# Fitting a nanobody to ribosomal protein uS3

A surface that mixes greasy side chains with charged ones poses a chemical problem: a binder must cover the first kind without stranding the second away from water. Here that surface belongs to small ribosomal subunit protein uS3 from the Parcubacteria group. All structures and outcomes below are model predictions, unverified by experiment.

Target sequence: MGQKVNPRIFRLGGTLTWTSKWFHHGTGMGPLLQQDQAIRKIVKQRFKDGGVGLIEVVRRAEKNIEVIVSVARPGVVIGRGGQKAEEVKEEIKNKALKRKGDVQLTIKELKKPMLSADVVVSSMAAEIQRRMPFRRVMKGTIDQVKKAGALGVKVQVAGRLNGAEIARTETLSDGSMPLHTLRADISYGRGIARTTYGVIGIKVWIYKGELFGDVHEEDHEMQGDIDSK

Starting nanobody: QVQLVESGGGLVQAGGSLRLSCAASGIIVDDNIMAWYRQDPGKQRALVARIPFLGNIYYDDSVKGRFTISRDNAKNTVHLQMNSLKPEDTAVYYCNAYSPEFRQDYWGQGTQVTVSS

Structure prediction before any mutation:
């Protein structure tokens, strides 16, 4: 059984301290995790209108950070004359880095935005907030994600759906992972829609295919970052 | 903080049954890919069964028809029902979760299963 993983998956838009138990016993990893979370929060909030997909935080040196943001609509997040992007870069420096380092902000265009779970979540949230029936939103979302080339998609909404008195969870899915696939290219996102009756939670899973090749072994940044600490 | 805690292992006669349980905290079992692995002495961990958040359950050929993986979402627990146990099923069994959200694997401490002839 091979546990090789494509570096694109392990370049999860963060450091190795983001999501792993082994980072809890590594010295100095806790502050980097908090910093990564702060960066992601700023980017997601400031760039939400542009459809934020993948956020990659790459540390080339202790105080030299590159933040790579893939968005559906780059023009919206860059702003006229680049002013919005510069404001966000400065906010990251001030709030996340506490003015202790440099940040390089790179904006990339998502070629297939409907294969990004974060973009899909944002779209669903907007439709639900505009009072689209939640089942129509779920079904339409599945159709659009499948048309974009996804091999599988699962969507879930939870809360007072259509203003119901009692909160409930509804799930809809299409497609499947192959039985023999041990390494899957999955985009996951979650978010909320704010309605007059409260918050509707949204979760999206998009299965895009298998990870191929040995790129993970050559570019295994998660293990490399652990070892360098 | 993600924790997976296995239970239900032990010593059993060949032909007998055991039910392994994996209680999860810090993740939701229905949101993730859950699996059981086993490790024979001197070997690497081998996949026994996998229950994904989407699609079909996978079983290794050596356990098909004898083992059943399942979820209990209310208790946030995954089970492995092991029937018709054989001495070659003797191993340490590990619960595994792959989280698409955190893009990493989590492992339990393992539980020993010993099948005597």
């Amino acid at each position: 059984m091979g546990q090789k993983v494509n570096p694109r998956i392990f370049r999860l838009g963060g450091t190795l301290t983001w999501t792993s138990k082994w980072f809890h016993h590594g010295t100095g990893m806790g502050p980097l995790l908090q910093q990564d979370q702060a960066i992601r929060k700023i980017v997601k909030q400031r760039f939400k209108d542009g459809g934020v997909g993948l956020i990659e935080v790459v540390r080339r040196a202790e105080k030299n950070i590159e933040v790579i943001v893939s968005v559906a609509r780059p023009g919206v997040v860059i702003g006229r004359g680049g002013q919005k992007a510069e404001e966000v870069k400065e906010e990251i420096k001030n709030k996340a880095l506490k003015r202790k380092g440099d940040v390089q902000l790179t904006i990339k265009e998502l070629k297939k935005p409907m294969l990004s779970a974060d973009v899909v979540v944002s779209s669903m949230a907007a439709e639900i907030q505009r009072r689209m029936p939640f089942r129509r939103v779920m079904k339409g979302t599945i159709d659009q994600v499948k048309k974009a080339g996804a091999l599988g998609v699962k969507v879930q909404v939870a809360g007072r759906l259509n203003g119901a008195e009692i909160a409930r969870t509804e799930t809809l899915s299409d497609g499947s992972m192959p039985l023999h696939t041990l390494r899957a290219d999955i985009s996951y996102g979650r978010g909320i829609a704010r309605t007059t009756y409260g918050v509707i939670g949204i979760k999206v899973w998009i299965y895009k295919g298998e990870l191929f090749g040995d790129v993970h072994e050559e570019d295994h940044e998660m293990q490399g970052d652990i070892d360098s600490k | 903080q993600v924790q997976l805690v296995e239970s239900g292992g032990g010593l059993v006669q060949a032909g007998g049954s055991l039910r392994l349980s994996c209680a999860a905290s810090g993740i939701i079992v229905d949101d993730n890919i859950m699996a059981w692995y086993r490790q024979d002495p001197g070997k690497q961990r081998a996949l026994v069964a996998r229950i994904p958040f989407l699609g079909n359950i996978y079983y290794d050929d050596s356990v098909k028809g004898r083992f059943t993986i399942s979820r209990d979402n209310a208790k946030n627990t995954v089970h492995l029902q092991m029937n018709s146990l054989k001495p070659e099923d003797t191993a340490v069994y590990y619960c595994n979760a792959y989280s698409p959200e955190f893009r990493q694997d989590y492992w339990g401490q393992g539980t020993q299963v010993t099948v005597s002839s």

Residues are numbered sequentially along each chain, without an antibody numbering scheme. Each design is compared with the parent sequence, the best one so far, and every change is in the binder.

The site comprises several target strands and a neighbouring loop. At the start, binder Asp31 and Glu101 form salt bridges with target Lys203 and Arg190, while the binder's CDR2 loop lies against both the strands and the loop.

## Where CDR2 meets the strands

The first design changes Leu54 to Phe, where the leucine rests against target Gly152, Gly175 and Ser176. The binder's predicted hold is essentially unchanged. The ring reaches target Gly152, Val153, Lys154, Ser173 and Met177, but the binder shifts, and its Ile33 and Tyr58 lose contact with the target loop. Gains and losses may cancel, and the parent sequence stays.

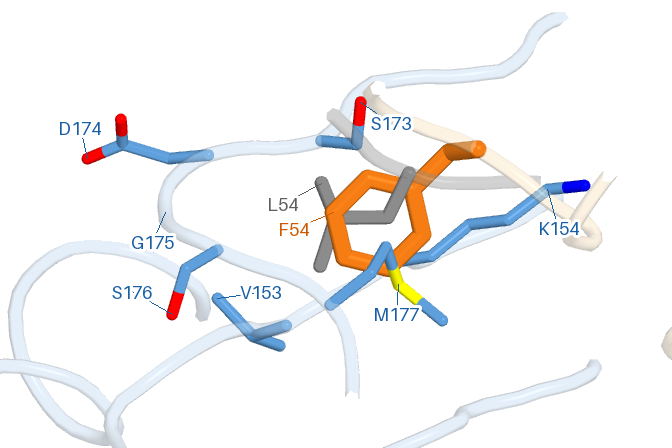
Leu54 to Phe near Val153, Lys154 and Ser173 to Met177, with the old side chain gray, the new one orange and target residues blue. Only one of the repeated predictions is pictured each time, with dashes for its possible hydrogen bonds; the text counts only contacts that most of the models share.

Next comes Phe53 to Arg. The phenylalanine lies against target Ile186 and Trp205 and makes a backbone hydrogen bond to target Lys154. Given this change, the binder is predicted to bind far worse. The model cannot place it reliably, but a positive charge plausibly suits neither the greasy patch nor the nearby lysine.

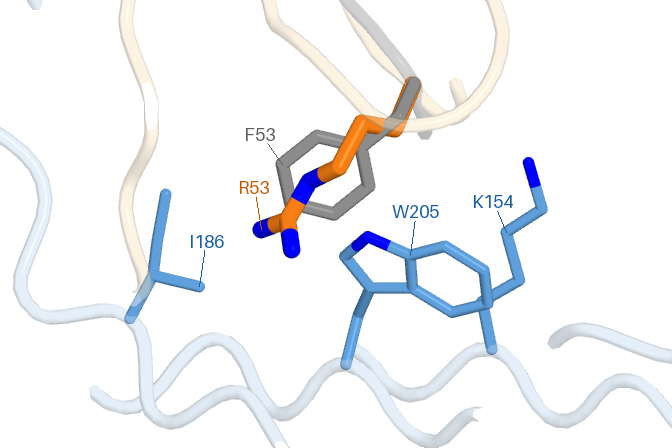
Phe53 to Arg, overlaid on the earlier pose, with target Lys154, Ile186 and Trp205.

Pro52, which only grazes target Met177, now becomes Val. For predicted binding, this is detrimental. No dependable pose emerges, so contacts offer no explanation.

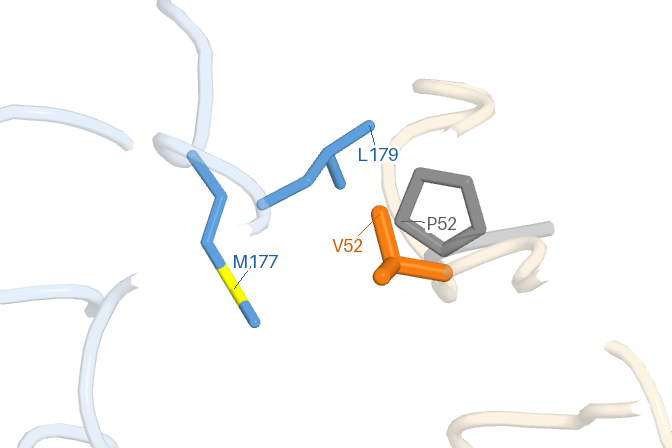
Pro52 to Val beside target Met177 and Leu179.

Changing Phe53 to His puts a different ring where phenylalanine meets target Ile186 and Trp205. I read the prediction as a large loss. The placement is again uncertain, though histidine may be too small and polar to cover these hydrophobic residues.

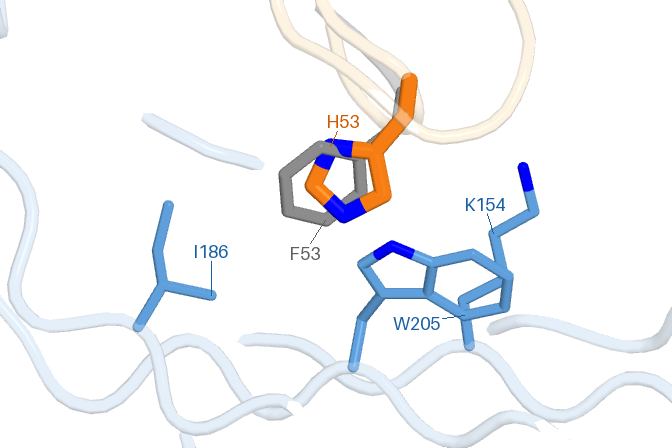
Phe53 to His, overlaid on the earlier pose, with target Lys154, Ile186 and Trp205.

The next design combines Pro52 to Asp with Leu54 to Phe, replacing the proline that skims target Met177 and the leucine on target Gly152, Gly175 and Ser176. If both are made, the binder is expected to bind far better, and this becomes the parent sequence.

In the shifted pose, Asp52 presses against target Met177, and Phe54 spreads across target Gly152, Val153, Lys154, Ser173, Ser176, Met177 and Tyr207. Binder Arg50 gains a hydrogen bond to the backbone of target Pro178. Phe54 alone made little difference, so Asp52 matters in its company, perhaps by letting CDR2 settle differently. Asp52 is never tested alone.

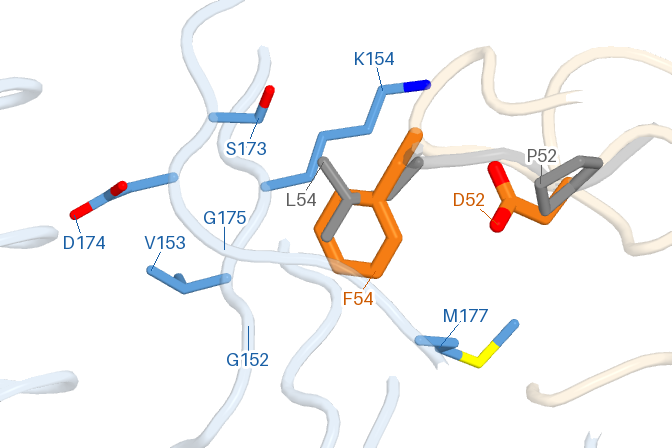
Pro52 to Asp and Leu54 to Phe, with target Gly152 to Lys154, Ser173 to Gly175 and Met177.

## The rim of the interface

Now Asn56 to His is paired with Arg103 to Met. The asparagine brushes target Ser176 and Met177, and the arginine brushes the target's own Leu54 and Ile186. With these changes, the modelled hold loosens. His56 meets target Ser176 and Leu179, Met103 just reaches target Arg8, and the binder moves, losing Arg50's bond to target Pro178. Either change could be responsible.

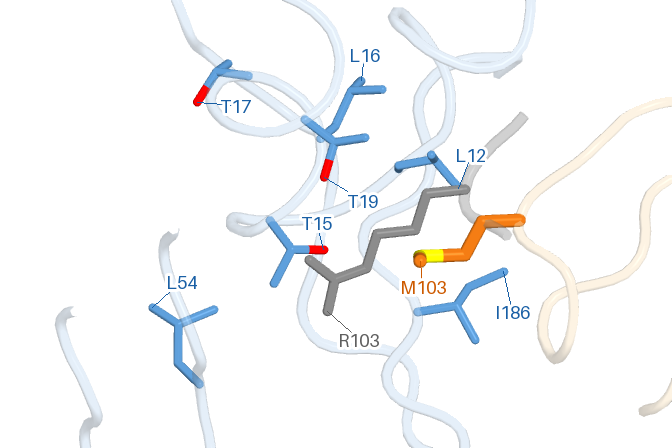
Arg103 to Met, with target Leu12, Thr15 to Thr17, Thr19, Leu54 and Ile186.

Ile57 to Ala shortens a side chain that has no steady contact with the target. The resulting binder is predicted to bind worse. Alanine makes no steady contact either, yet the pose moves. One possibility is that isoleucine, which favors extended backbones, supports the shape of CDR2.

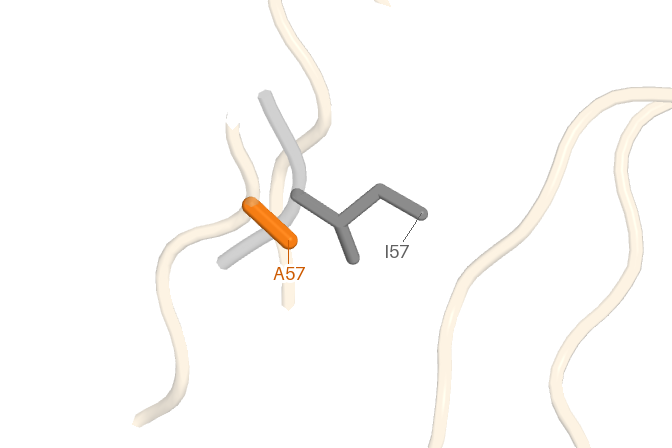
Ile57 to Ala, with no target residue close enough to draw.

Asp105 to Glu lengthens a CDR3 residue that also lacks steady contact. As far as predicted binding goes, this is beneficial, and Glu105 joins the parent sequence. It only grazes target Leu182. As the binder repositions, Asp52 picks up target Leu179 and Arg50 gives up its bond to target Pro178. These small exchanges do not clearly explain the gain.

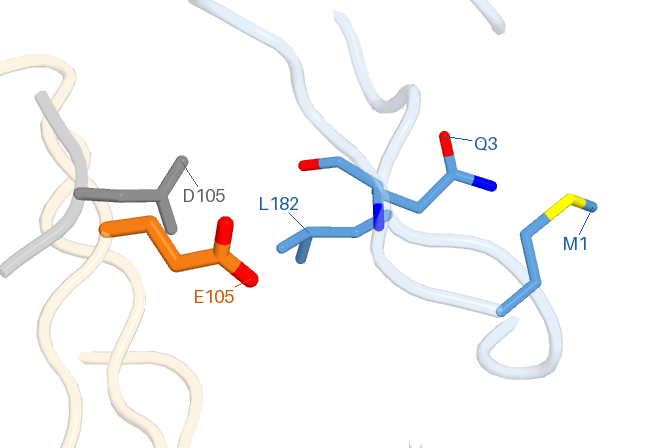
Asp105 to Glu near target Met1, Gln3 and Leu182.

## The strand face under CDR2

Phe53 to Tyr adds a hydroxyl to the ring lying on target Met177, Ile186 and Trp205. I take the computed result as a non-event, and the parent sequence keeps Phe53. Tyrosine preserves those contacts and the backbone bond to target Lys154, although the pose shifts and Asp52 leaves target Met177. Set beside arginine and histidine, this suggests that the patch needs a largely nonpolar side chain, such as a six-membered ring.

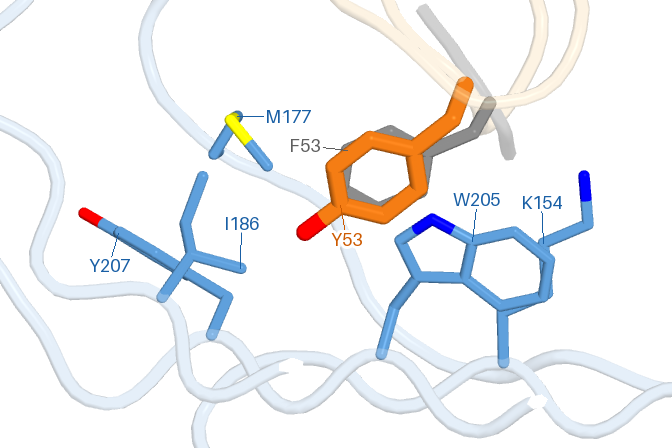
Phe53 to Tyr among target Lys154, Met177, Ile186, Trp205 and Tyr207.

Phe54 to His comes with Arg103 to Lys. The phenylalanine spans the target's strands and loop, while the arginine now touches nothing steadily. If both are made, the binder is predicted to bind far worse. In the altered pose, His54 retains only target Val153 and Lys154, while Lys103 meets target Leu12 and hydrogen bonds to the backbone of target Ile186. The shrunken footprint at position 54 is the likelier cause, but it is not isolated.

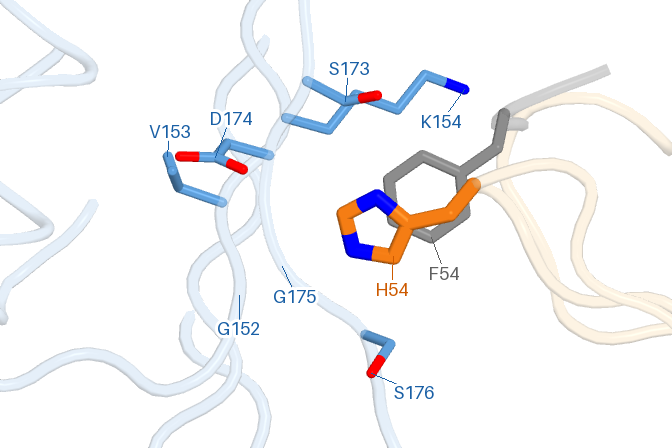
Phe54 to His, with target Gly152 to Lys154 and Ser173 to Ser176.

## Along the target's loop

Arg50 to Ile replaces a side chain that lies along target Leu179 and Leu182 and hydrogen bonds to the Leu179 backbone. The predicted hold weakens. Isoleucine touches target Met177 and Leu179 but cannot supply that bond. The binder slides, making new contacts through Asp30 and Ile33, while Ile33 and Phe53 leave target Met177 and Asp52 leaves target Leu179. Arginine probably suits this loop because it offers both a greasy stem and a tip that bonds to backbone carbonyls.

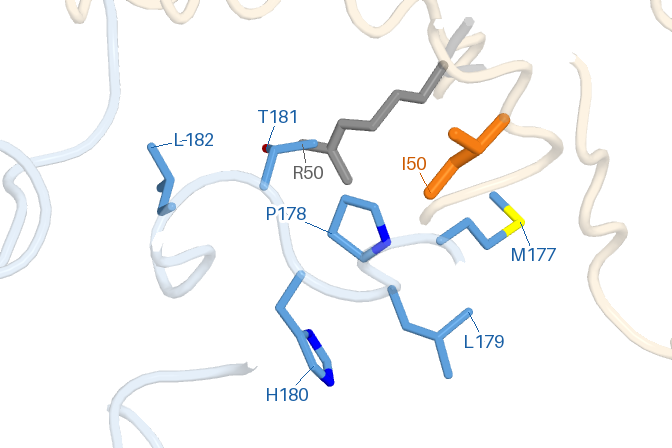
Arg50 to Ile beside target Met177 to Leu182.

Tyr58, resting on target Leu179 and His180, next becomes Glu. Given this change, the binder is expected to bind worse. Glutamate keeps only the leucine contact, and Phe53 loses target Met177. A flat ring presumably covers this stretch better than a charged, flexible chain.

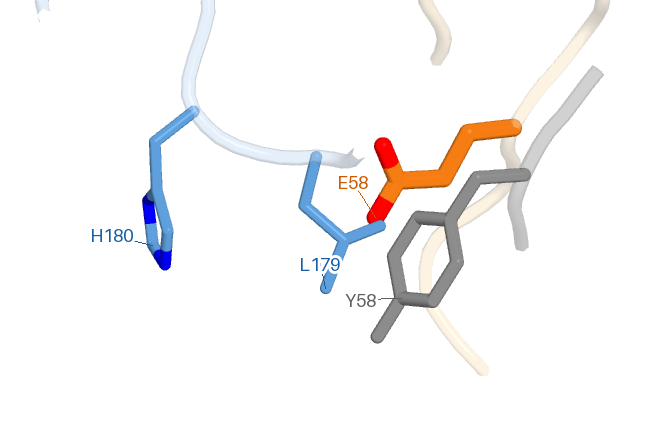
Tyr58 to Glu beside target Leu179 and His180.

## Between the strands and the loop

Phe54 to Ser is combined with Ile57 to Ala, replacing the ring that reaches from target Gly152 to Tyr207 and an isoleucine that now skims target Leu179. For modelled binding, the pair is strongly detrimental. Serine merely brushes target Lys154, Ser173 and Gly175, and alanine has no steady partner. In the new pose, Asp30 gains a salt bridge to target Lys154, but Asp52, Phe53 and Tyr58 each lose a loop contact. Ala57 already hurt an earlier parent sequence, so both changes may contribute.

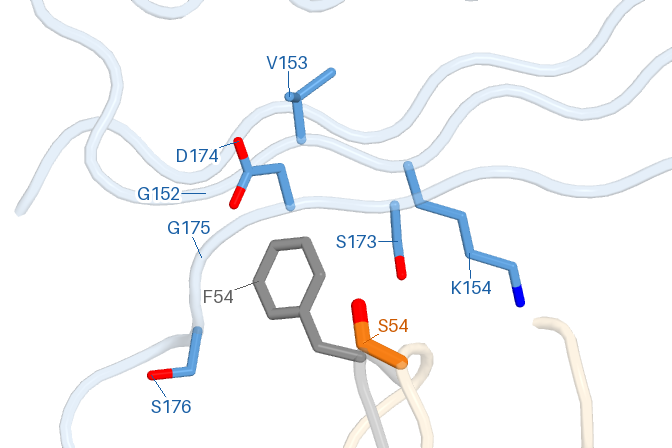
Phe54 to Ser, with target Gly152 to Lys154 and Ser173 to Ser176.

Arg50 to Val with Phe54 to Thr alters both the arginine bonded to target Leu179 and the ring spanning strands and loop. I read this prediction as a large loss. The binder shifts, with valine scarcely reaching target Leu179 and threonine resting only on target Ser173. Both seem too short to do their predecessors' jobs, though their shares cannot be separated.

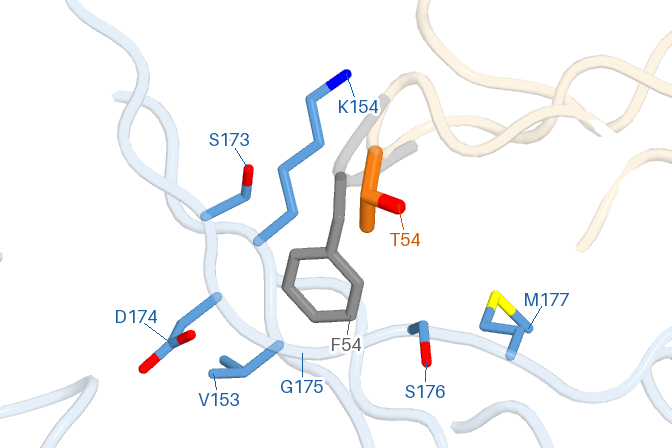
Phe54 to Thr, with target Val153, Lys154 and Ser173 to Met177.

Asp30 to Trp enlarges a CDR1 residue in faint contact with target Lys154. If it is made, the binder is predicted to bind worse. The pose moves and Trp30 makes a backbone hydrogen bond to that lysine, but the ring finds no steady packing. Losing a negative charge near the lysine may contribute.

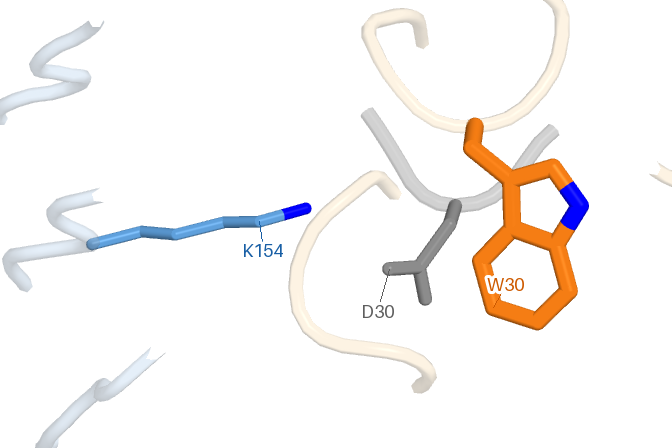
Asp30 to Trp beside target Lys154.

## What the target wants

The best design carries Pro52 to Asp, Leu54 to Phe and Asp105 to Glu. It is predicted to bind far better than the starting nanobody, with a confidently modelled interface.

Final nanobody: QVQLVESGGGLVQAGGSLRLSCAASGIIVDDNIMAWYRQDPGKQRALVARIDFFGNIYYDDSVKGRFTISRDNAKNTVHLQMNSLKPEDTAVYYCNAYSPEFRQEYWGQGTQVTVSS

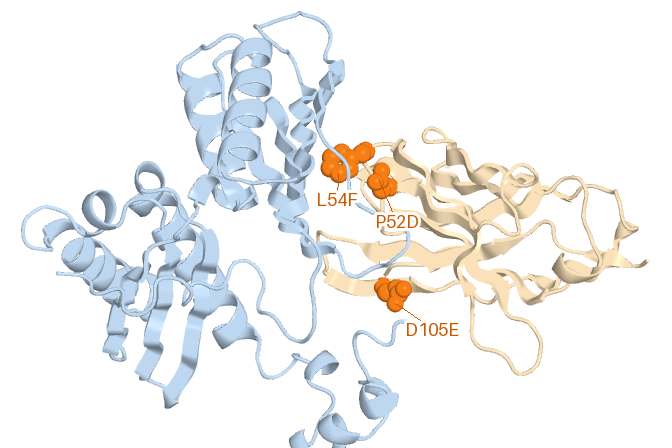
The final complex, with the target pale blue, the binder pale orange and the changed side chains as orange spheres.

The predictions favor neighbouring aromatic rings in the binder's CDR2: Phe or Tyr at 53 over target Ile186 and Trp205, and Phe at 54, accompanied by Asp52, between the strands and the loop. Around target Leu179, they favor Arg50 for its reach and backbone bonding, and Tyr58 for its flat face. They also prefer Ile57 and Glu105, although neither touches the target much.

Binder Asp31 and Glu101 supply acidic partners for target Lys203 and Arg190, while binder Ile33, Tyr98 and Pro100 cover hydrophobic spots. None of these is varied, so their importance is inferred from contacts alone.

The predictions disfavor Arg or His at 53, Val at 52, Glu at 58, Trp at 30 and short hydrophobic residues at 50. Smaller, more polar residues at 54 also look unfavorable, though they are only tested alongside other changes.